# Designing a minibinder against D-xylose 1-dehydrogenase

The target is a bacterial D-xylose 1-dehydrogenase.

Target sequence: MSGRFSGKIALITGAASGIGAAFARLAVAEGAEGLALLDRDSNRLSALAEVLERPTVLAGGDVGDVALWADFEARIGARFGRIELALANAGIGHPMMPIAELEPEMWSRVINVNLTGAFLTLRTALRLMNDDGAIVLVSSSMGVKPSPNTAGYGASKAALIHLAKIAALEAAPRGIRVNAIAPGGVETPLFRDADFFKGLIKQTGSERSAFDTLASRTPLGRYASAEETAGLIAFLMSDAAAQVTGANFVADAGMTL

Starting minibinder: SISEEDREYMKEFIKSMRKMVKEGMSDEALDFFSFMAEDEGFDPDDFDDELLKELDDAFDEIL

Modelled complex:
């Protein structure tokens, strides 16, 4: 049985964890022939590649590093010759503070990873991609709804929504679709070992209920899993989304309403 | 395991969250942490006991 991505090569940044890793696994489960994976955590990236049991090209380093991308692009070209899918997912935050207190170096680091890194991902994808391919940029609900103390993160993520529209217009003659998603909270394993969360599990009776307590302000009452978010990405990458380009899909359980 | 730079970065992140909580912005701090934690790829295996304790202290003030 072929899946939605039978025979396709997927380029994924931020691939070693969370949404990126979930999409890598989903793509393989649905027939992906090979993957090009980039993450700053080389060890986790290698561990993922071993589990995927598909041909891979790996790049360990900063998604904003131009020399890293030149090498990575050449190796993807040599190994696969082309790609059909790309996910620009690498990102970082900064400490929560007013604009007047945010160090320029923290701002620059966030812009380098979230915006320049996404640009380099998109640039490389468009240079390697076959006609009729698909690209998704991972923005954030904070790129849609402003909040105090989030300027570098919010600005960088808002820029991706607009960048996706520009890329969609440029790529349309080649049948390449480009969309953004704007996730809200996603269930993080970080909490699992924390005492506050273990206490919340005890009070509420399950890990699910503990997460729901944290997400109680959302209209749908819960955070997404990384797998649910990867499912939305897979839809946008599939032929079922053939008329969808230049869109931003807000997937934040209604938090920004 | 995480680099010393990433460890210091996470300490500053948690410190900023605790400051927002003390200023009465607990819901905003929780929301921002939850939105950004996925992007950072924060993994419990990367956190030593001291970082986990700092995270616990911040959330005890919220919850």
């Amino acid at each position: 049985m072929s899946g939605r991505f039978s025979g396709k090569i997927a380029l994924i940044t931020g691939a070693a964890s969370g949404i990126g890793a979930a999409f890598a696994r989903l793509a393989v489960a649905e027939g992906a022939e090979g993957l090009a994976l980039l993450d700053r955590d080389s060890n986790r990236l290698s561990a993922l590649a071993e589990v995927l049991e598909r041909p891979t090209v790996l790049a360990g380093g900063d998604v904003g590093d131009v020399a890293l991308w030149a090498d990575f692009e050449a190796r993807i070209g040599a190994r696969f010759g082309r790609i059909e899918l790309a996910l620009a997912n690498a990102g970082i935050g900064h400490p929560m503070m007013p604009i007047a207190e945010l160090e320029p170096e923290m701002w620059s680091r966030v812009i380098n990873v979230n915006l320049t890194g996404a640009f380099l991902t998109l640039r490389t994808a468009l240079r390697l991609m076959n006609d009729d391919g698909a690209i998704v940029l991972v923005s954030s609900s904070m790129g849609v709804k402003p909040s105090p103390n989030t300027a570098g993160y919010g600005a960088s993520k808002a820029a991706l929504i607009h960048l996706a529209k520009i890329a969609a217009l440029e790529a349309a003659p080649r049948g390449i679709r480009v969309n953004a998603i704007a996730p809200g909270g996603v269930e993080t394993p970080l909490f699992r070992d924390a005492d506050f969360f273990k206490g919340l599990i005890k009070q509420t009776g399950s890990e699910r209920s503990a997460f729901d307590t944290l997400a109680s302000r959302t209209p749908l009452g819960r955070y997404a899993s990384a797998e649910e978010t990867a499912g939305l990405i897979a839809f946008l990458m599939s032929d079922a989304a053939a008329q969808v380009t230049g869109a931003n899909f807000v997937a934040d359980a209604g938090m920004t309403l | 395991s995480i680099s010393e730079e990433d460890r210091e970065y996470m300490k500053e992140f948690i410190k900023s969250m605790r400051k927002m909580v003390k200023e009465g912005m607990s819901d905003e701090a929780l929301d921002f942490f939850s939105f950004m934690a996925e992007d950072e790829g924060f993994d419990p295996d990367d956190f030593d006991d001291e970082l986990l304790k700092e995270l616990d202290d911040a959330f005890d003030e919220i919850l």

All structures and effects described here come from computation, and none has been measured by experiment.

## The binder's second helix and its neighbours

The first variant is D27E. The binder's Asp27, in helix 2, lies against the target's Arg217 and forms a salt bridge with it. With D27E, predicted binding holds steady. Glutamate makes the same bridge, suggesting that either length of acid can reach the arginine. The starting design remains the running best.

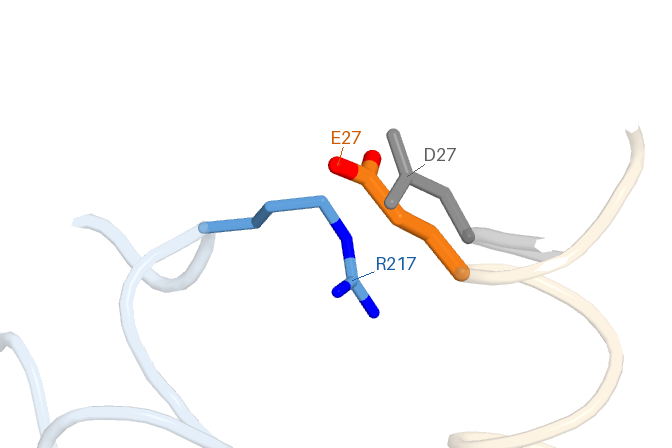
D27E beside Arg217, with the old side chain in gray, the new one in orange and the target's residues in blue. Each close-up shows one of several predicted models, with close polar atoms joined by dashes; the text counts only contacts that most of the models share.

Next door, S26H replaces a serine with no lasting target contact. In this binder, S26H does not alter predicted binding. Histidine finds no partner either, and Ser26 stays.

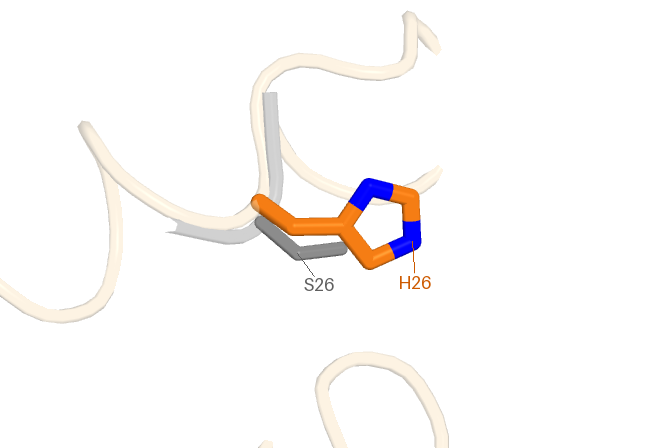
S26H, with no target residue close enough to be drawn.

S34M/L52F changes two helices. Ser34, in helix 2, hydrogen-bonds to the target's Tyr223, while Leu52, in helix 3, only grazes the target's Asp193. With both in place, the modelled binder plausibly binds far better. Met34 gives up the hydrogen bond but nestles against Phe191 and Tyr223, and Phe52 covers the target's Leu190, Asp193 and Ala194. Burying more nonpolar surface is a likely explanation, though this variant cannot divide the credit. It becomes the running best.

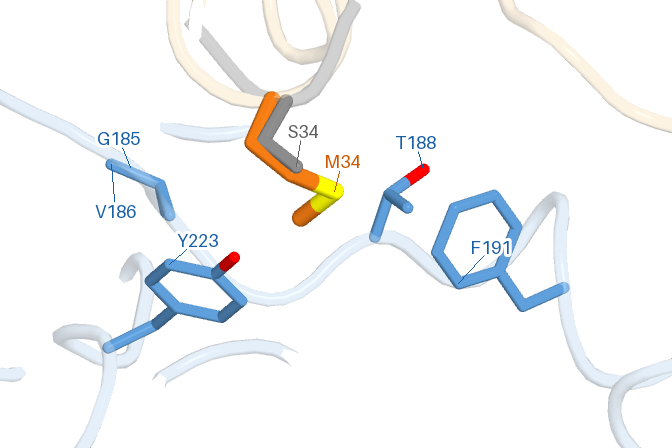
S34M among the target's Gly185, Val186, Thr188, Phe191 and Tyr223.

Next comes S16L/F59Y. Ser16, in helix 1, touches the target's Pro95 and Met96 and hydrogen-bonds to the Met96 backbone. Phe59, in helix 3, rests on the target's Phe191 and Phe196. My read on this pair is a large loss in predicted affinity. The binder cannot be placed reliably, so there are no new contacts to interpret. Leucine cannot make serine's side-chain hydrogen bond, and tyrosine brings a hydroxyl to a greasy patch; either could be responsible. Both are dropped.

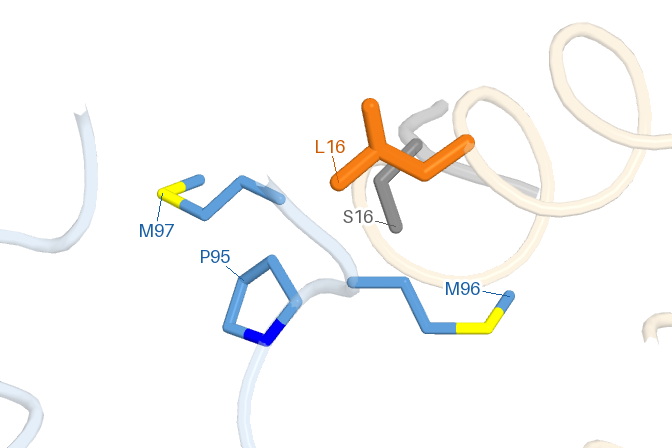
S16L near the target's Pro95, Met96 and Met97.

M34L revisits the methionine lying against the target's Phe191 and Tyr223. In the presence of M34L, predicted binding appears diminished. Leucine keeps both partners and adds Gly185, while the binder's Asp27 loses a backbone hydrogen bond to Arg217. Hydrophobicity alone seems insufficient here: the unbranched, flexible methionine may simply fit better. Met34 stays.

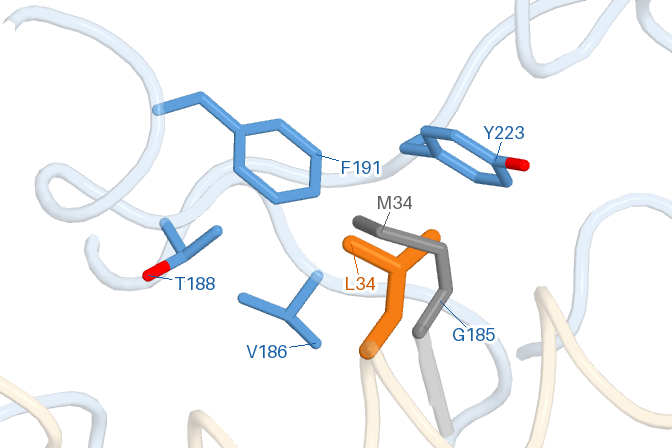
M34L with the target's Gly185, Phe191 and Tyr223.

F47Y/F59L alters two phenylalanines. Phe47, in the loop after helix 2, sits on the target's Leu190, and Phe59 on Phe191 and Phe196. Should this pair be adopted, the target is expected to be held more weakly. Both new residues keep the same partners, so the contacts do not explain the loss. An extra hydroxyl at 47 or a smaller side chain at 59 might be the cost, and neither is kept.

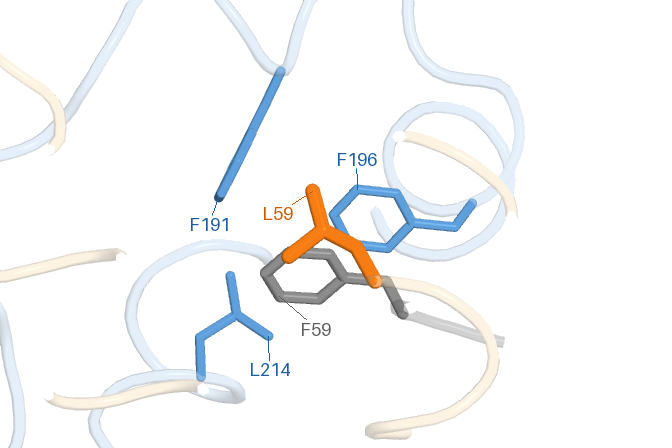
F59L facing the target's Phe191, Phe196 and Leu214.

## Helix 1 and the middle of helix 2

S16W/E38L replaces two polar residues. Ser16 hydrogen-bonds to the backbone of the target's Met96. Glu38, in helix 2, does the same with Ile19 and also touches Gly18 and Val186. With S16W/E38L, predicted binding weakens sharply. Both hydrogen bonds disappear. Trp16 lies on Pro95 and Met97, Leu38 on Ile19 and Val186, and the binder's Tyr9 and Phe13 lose some of their hold on the target's 94–96 loop. Exposed backbone groups probably need polar partners here. The pair is discarded, and although both bulky replacements of Ser16 accompany large losses, neither is tested alone.

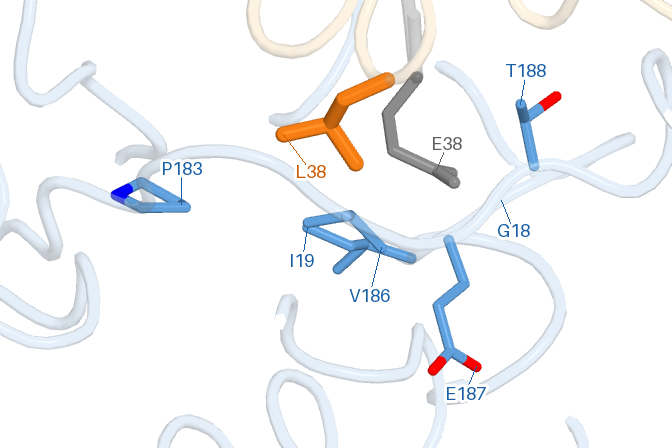
E38L beside the target's Gly18, Ile19 and Val186.

F32H/F35W swaps two rings on helix 2. Phe32 contacts the target's Met96, Met142, Thr150 and Tyr153, and Phe35 contacts Met142, Gly184 and Gly185. In this binder, the pair leaves predicted binding essentially unchanged. His32 loses Tyr153 but hydrogen-bonds to Ser147, while Trp35 hydrogen-bonds to Ser141 and reaches Met255. The new polar contacts may only repay the cost of burying polar atoms. Both phenylalanines stay.

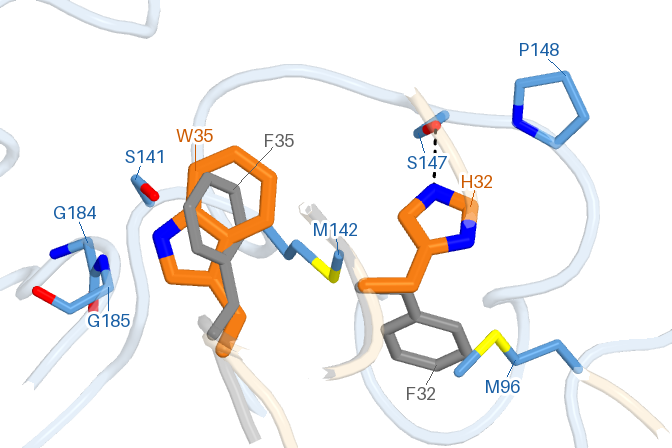
F32H/F35W with the target's Met96, Ser141, Met142, Ser147 and Gly184.

D6E/K19Y changes two charged residues in helix 1. Asp6 forms salt bridges with the target's Arg40 and Arg109, and Lys19 forms one with Glu101. With these substitutions, the modelled binder plausibly binds less well. Glu6 has no stable partner, and Tyr19 leans on Pro98 instead. The lost charge pairs are the likely cause, with the share of each position unknown. The running best is unchanged.

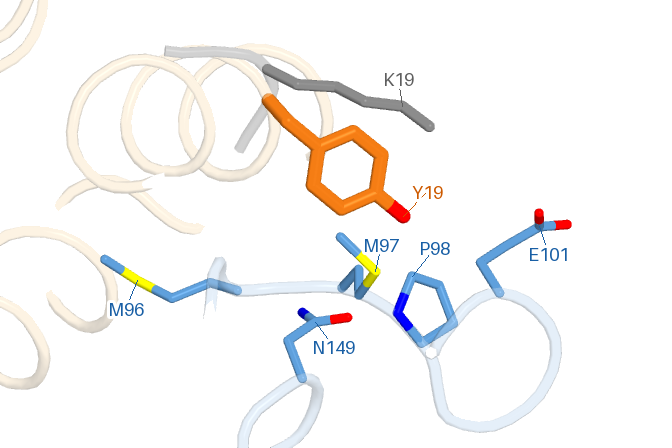
K19Y near the target's Pro98 and Glu101.

## Around the target's Leu190 and Phe191

In L30I/F47N, the outgoing Leu30 of helix 2 only brushes the target's Leu214, Arg217 and Tyr223, while Phe47 covers Leu190. The prediction here reads as a probable large loss in affinity. Ile30 remains marginal, and Asn47 loses hold of the target altogether. Removing a ring from a hydrophobic surface could explain this, but beta-branched isoleucine may also unsettle the helix. Neither substitution is carried forward.

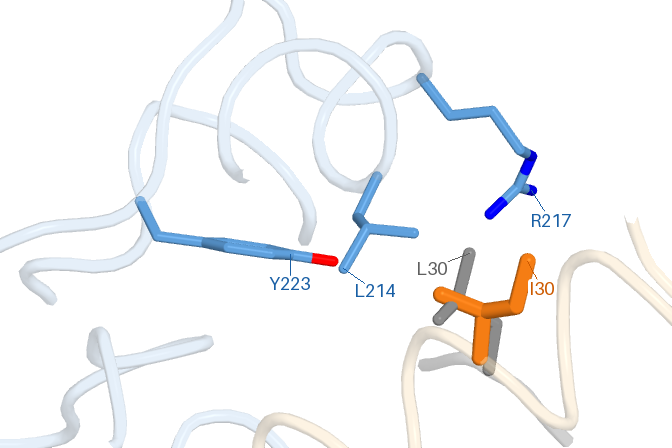
L30I near the target's Leu214, Arg217 and Tyr223.

F52L restores the original leucine where Phe52 touches the target's Leu190, Asp193 and Ala194. In the presence of F52L, predicted binding appears unaffected. Leucine keeps Asp193 and Ala194 but does not reach Leu190. Since the ring is dispensable, the earlier large gain probably comes mostly from S34M. The running best retains Phe52.

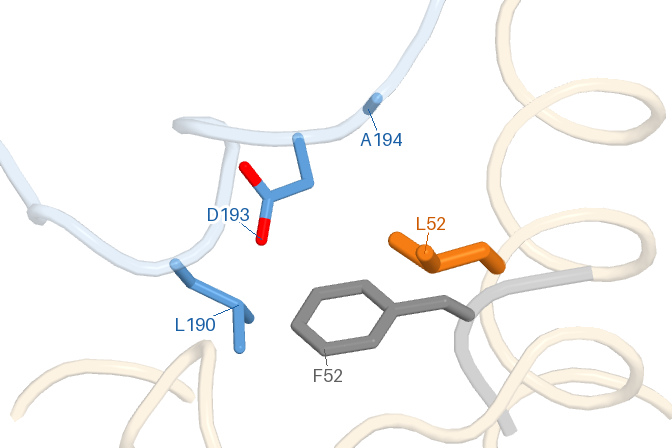
F52L beside the target's Leu190, Asp193 and Ala194.

F33Y adds a hydroxyl to a helix 2 ring that rests on the target's Phe191. Should F33Y be adopted, the model has the target held more weakly. Tyr33 still touches Phe191 but gains no hydrogen bond to the target, and the binder's Lys19 loses its bridge to Glu101. An unpaired hydroxyl in nonpolar surroundings may be the problem. Phe33 stays.

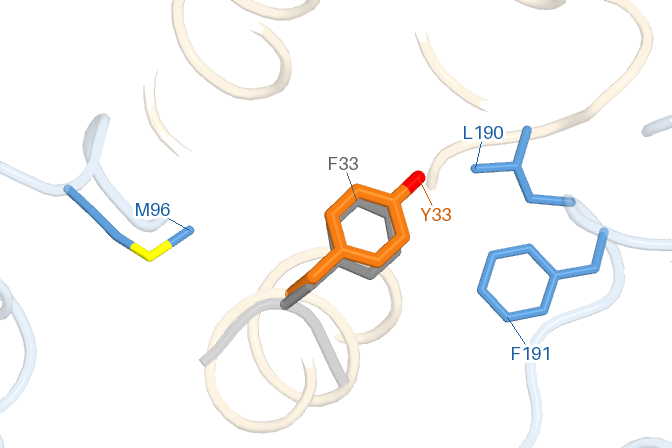
F33Y with the target's Met96, Leu190 and Phe191.

## Helix faces and connecting loops

M20A trims a helix 1 methionine that contacts the target's Met96 and Asn149. With M20A, predicted binding improves. Alanine still touches Met96, although the binder's Phe13 and Met17 no longer do. Elsewhere, its Met25 settles on the target's Pro148 and its Leu63 reaches Leu214. The smaller side chain may relieve crowding and let the binder seat differently. This becomes the running best.

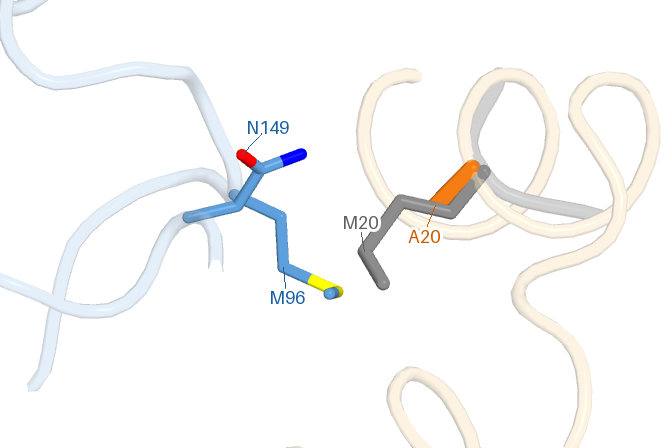
M20A beside the target's Met96 and Asn149.

A37I/D43E follows. Ala37, in helix 2, has no consistent target contact, and Asp43, in the loop beyond, forms a salt bridge with the target's Arg44. In this binder, the pair boosts predicted binding. Ile37 reaches the target's Thr188 and Leu190, while Glu43 stays against Arg44 without the bridge. Filling space beside Leu190 is an appealing explanation, but neither substitution is tested alone. Both join the running best.

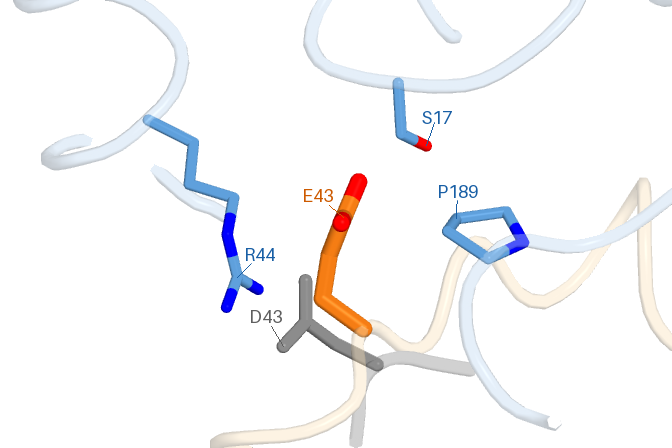
D43E near the target's Ser17, Arg44 and Pro189.

D39E/L55F enlarges two contact residues. Asp39, in helix 2, touches the target's Gly91, hydrogen-bonds to Tyr153 and pairs with Lys157. Leu55, in helix 3, lies on Phe191 and Phe196. With both changes, the modelled binder plausibly binds worse. Glu39 keeps those interactions and adds Ile92, while Phe55 trades Phe196 for Leu190. In helix 1, Asp6 loses its bridge to the target's Arg40 and Tyr9 its hydrogen bond to His94, hinting that the added bulk shifts the binder. The pair is set aside.

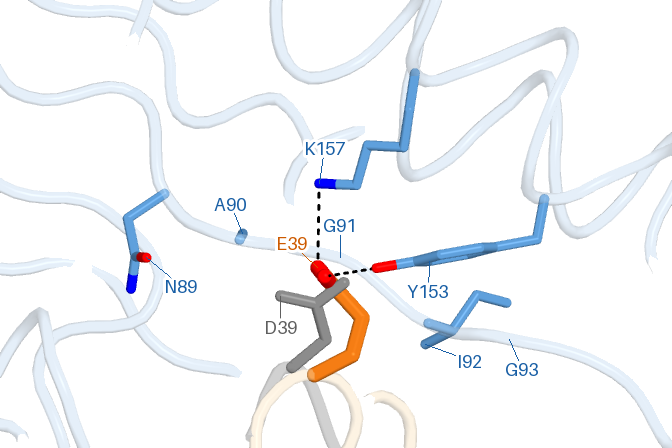
D39E among the target's Gly91, Ile92, Tyr153 and Lys157.

M25Q/D45E changes both binder loops. Met25 touches the target's Pro148, and Asp45 pairs with Arg44. My read of the prediction is that affinity probably does not change. Gln25 hydrogen-bonds to the target's Asn149 instead, and Glu45 preserves the salt bridge. These look like even exchanges, and the running best stands.

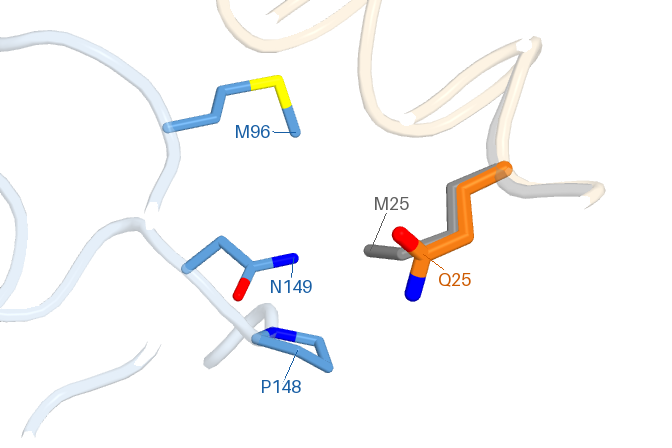
M25Q, from the paired variant, near the target's Met96, Pro148 and Asn149.

M25Q alone separates out the replacement of the methionine on Pro148. In its presence, predicted binding appears unaffected. This time glutamine only skims Asn149, so that hydrogen bond seems unreliable and the position fairly tolerant. Met25 stays.

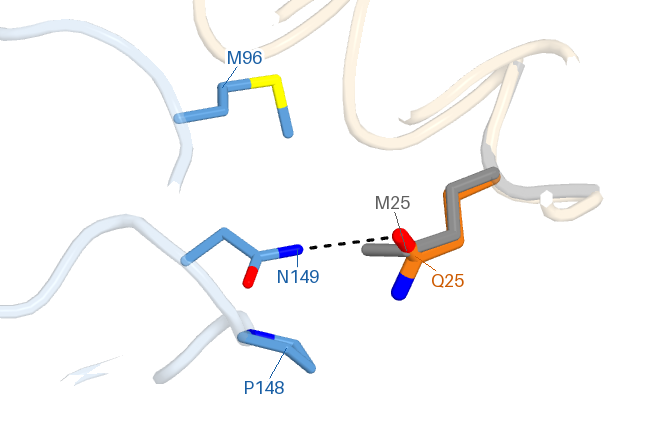
M25Q alone near the target's Met96, Pro148 and Asn149.

## The whole interface

The best design overall carries M20A/S34M/A37I/D43E/L52F. It has a confidently modelled interface and is predicted to bind far better than the starting design.

Final minibinder: SISEEDREYMKEFIKSMRKAVKEGMSDEALDFFMFMIEDEGFEPDDFDDELFKELDDAFDEIL

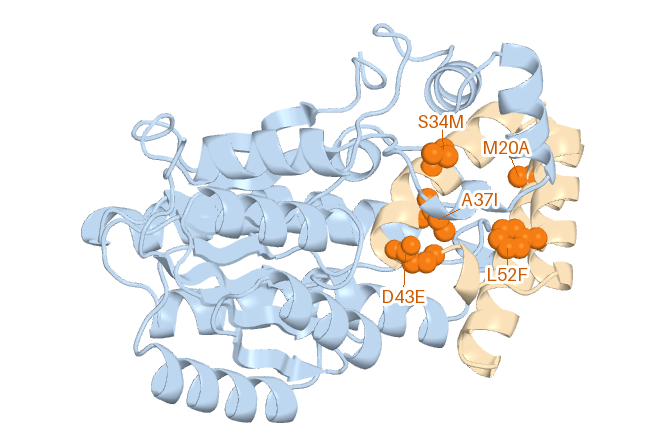
The final complex, with the target in pale blue, the binder in pale orange and side chains that differ from the start as orange spheres.

The predictions favor nonpolar cover over the target's Leu190, Phe191, Phe196 and Tyr223. On the binder, that means methionine at 34 and phenylalanine at 33. Variants with several changes also support isoleucine at 37 and phenylalanine at 47 and 59. Position 52 accepts leucine or phenylalanine, and the rings at 32 and 35, near the target's Met142, tolerate a joint swap to histidine and tryptophan.

Around this core, the predictions favor keeping the binder's polar anchors, though the evidence comes from paired substitutions: Ser16 and Glu38 for the target's backbone, Asp39 for Tyr153 and Lys157, and Asp6 for Arg40. Alanine is preferred to methionine at 20, while 25 and 26 are forgiving and either acid serves at 27 and 45. They argue against adding hydroxyls to the rings on the hydrophobic patch, branching the side chain at 34, and trading hydrogen bonds or salt bridges at the polar anchors for bulk.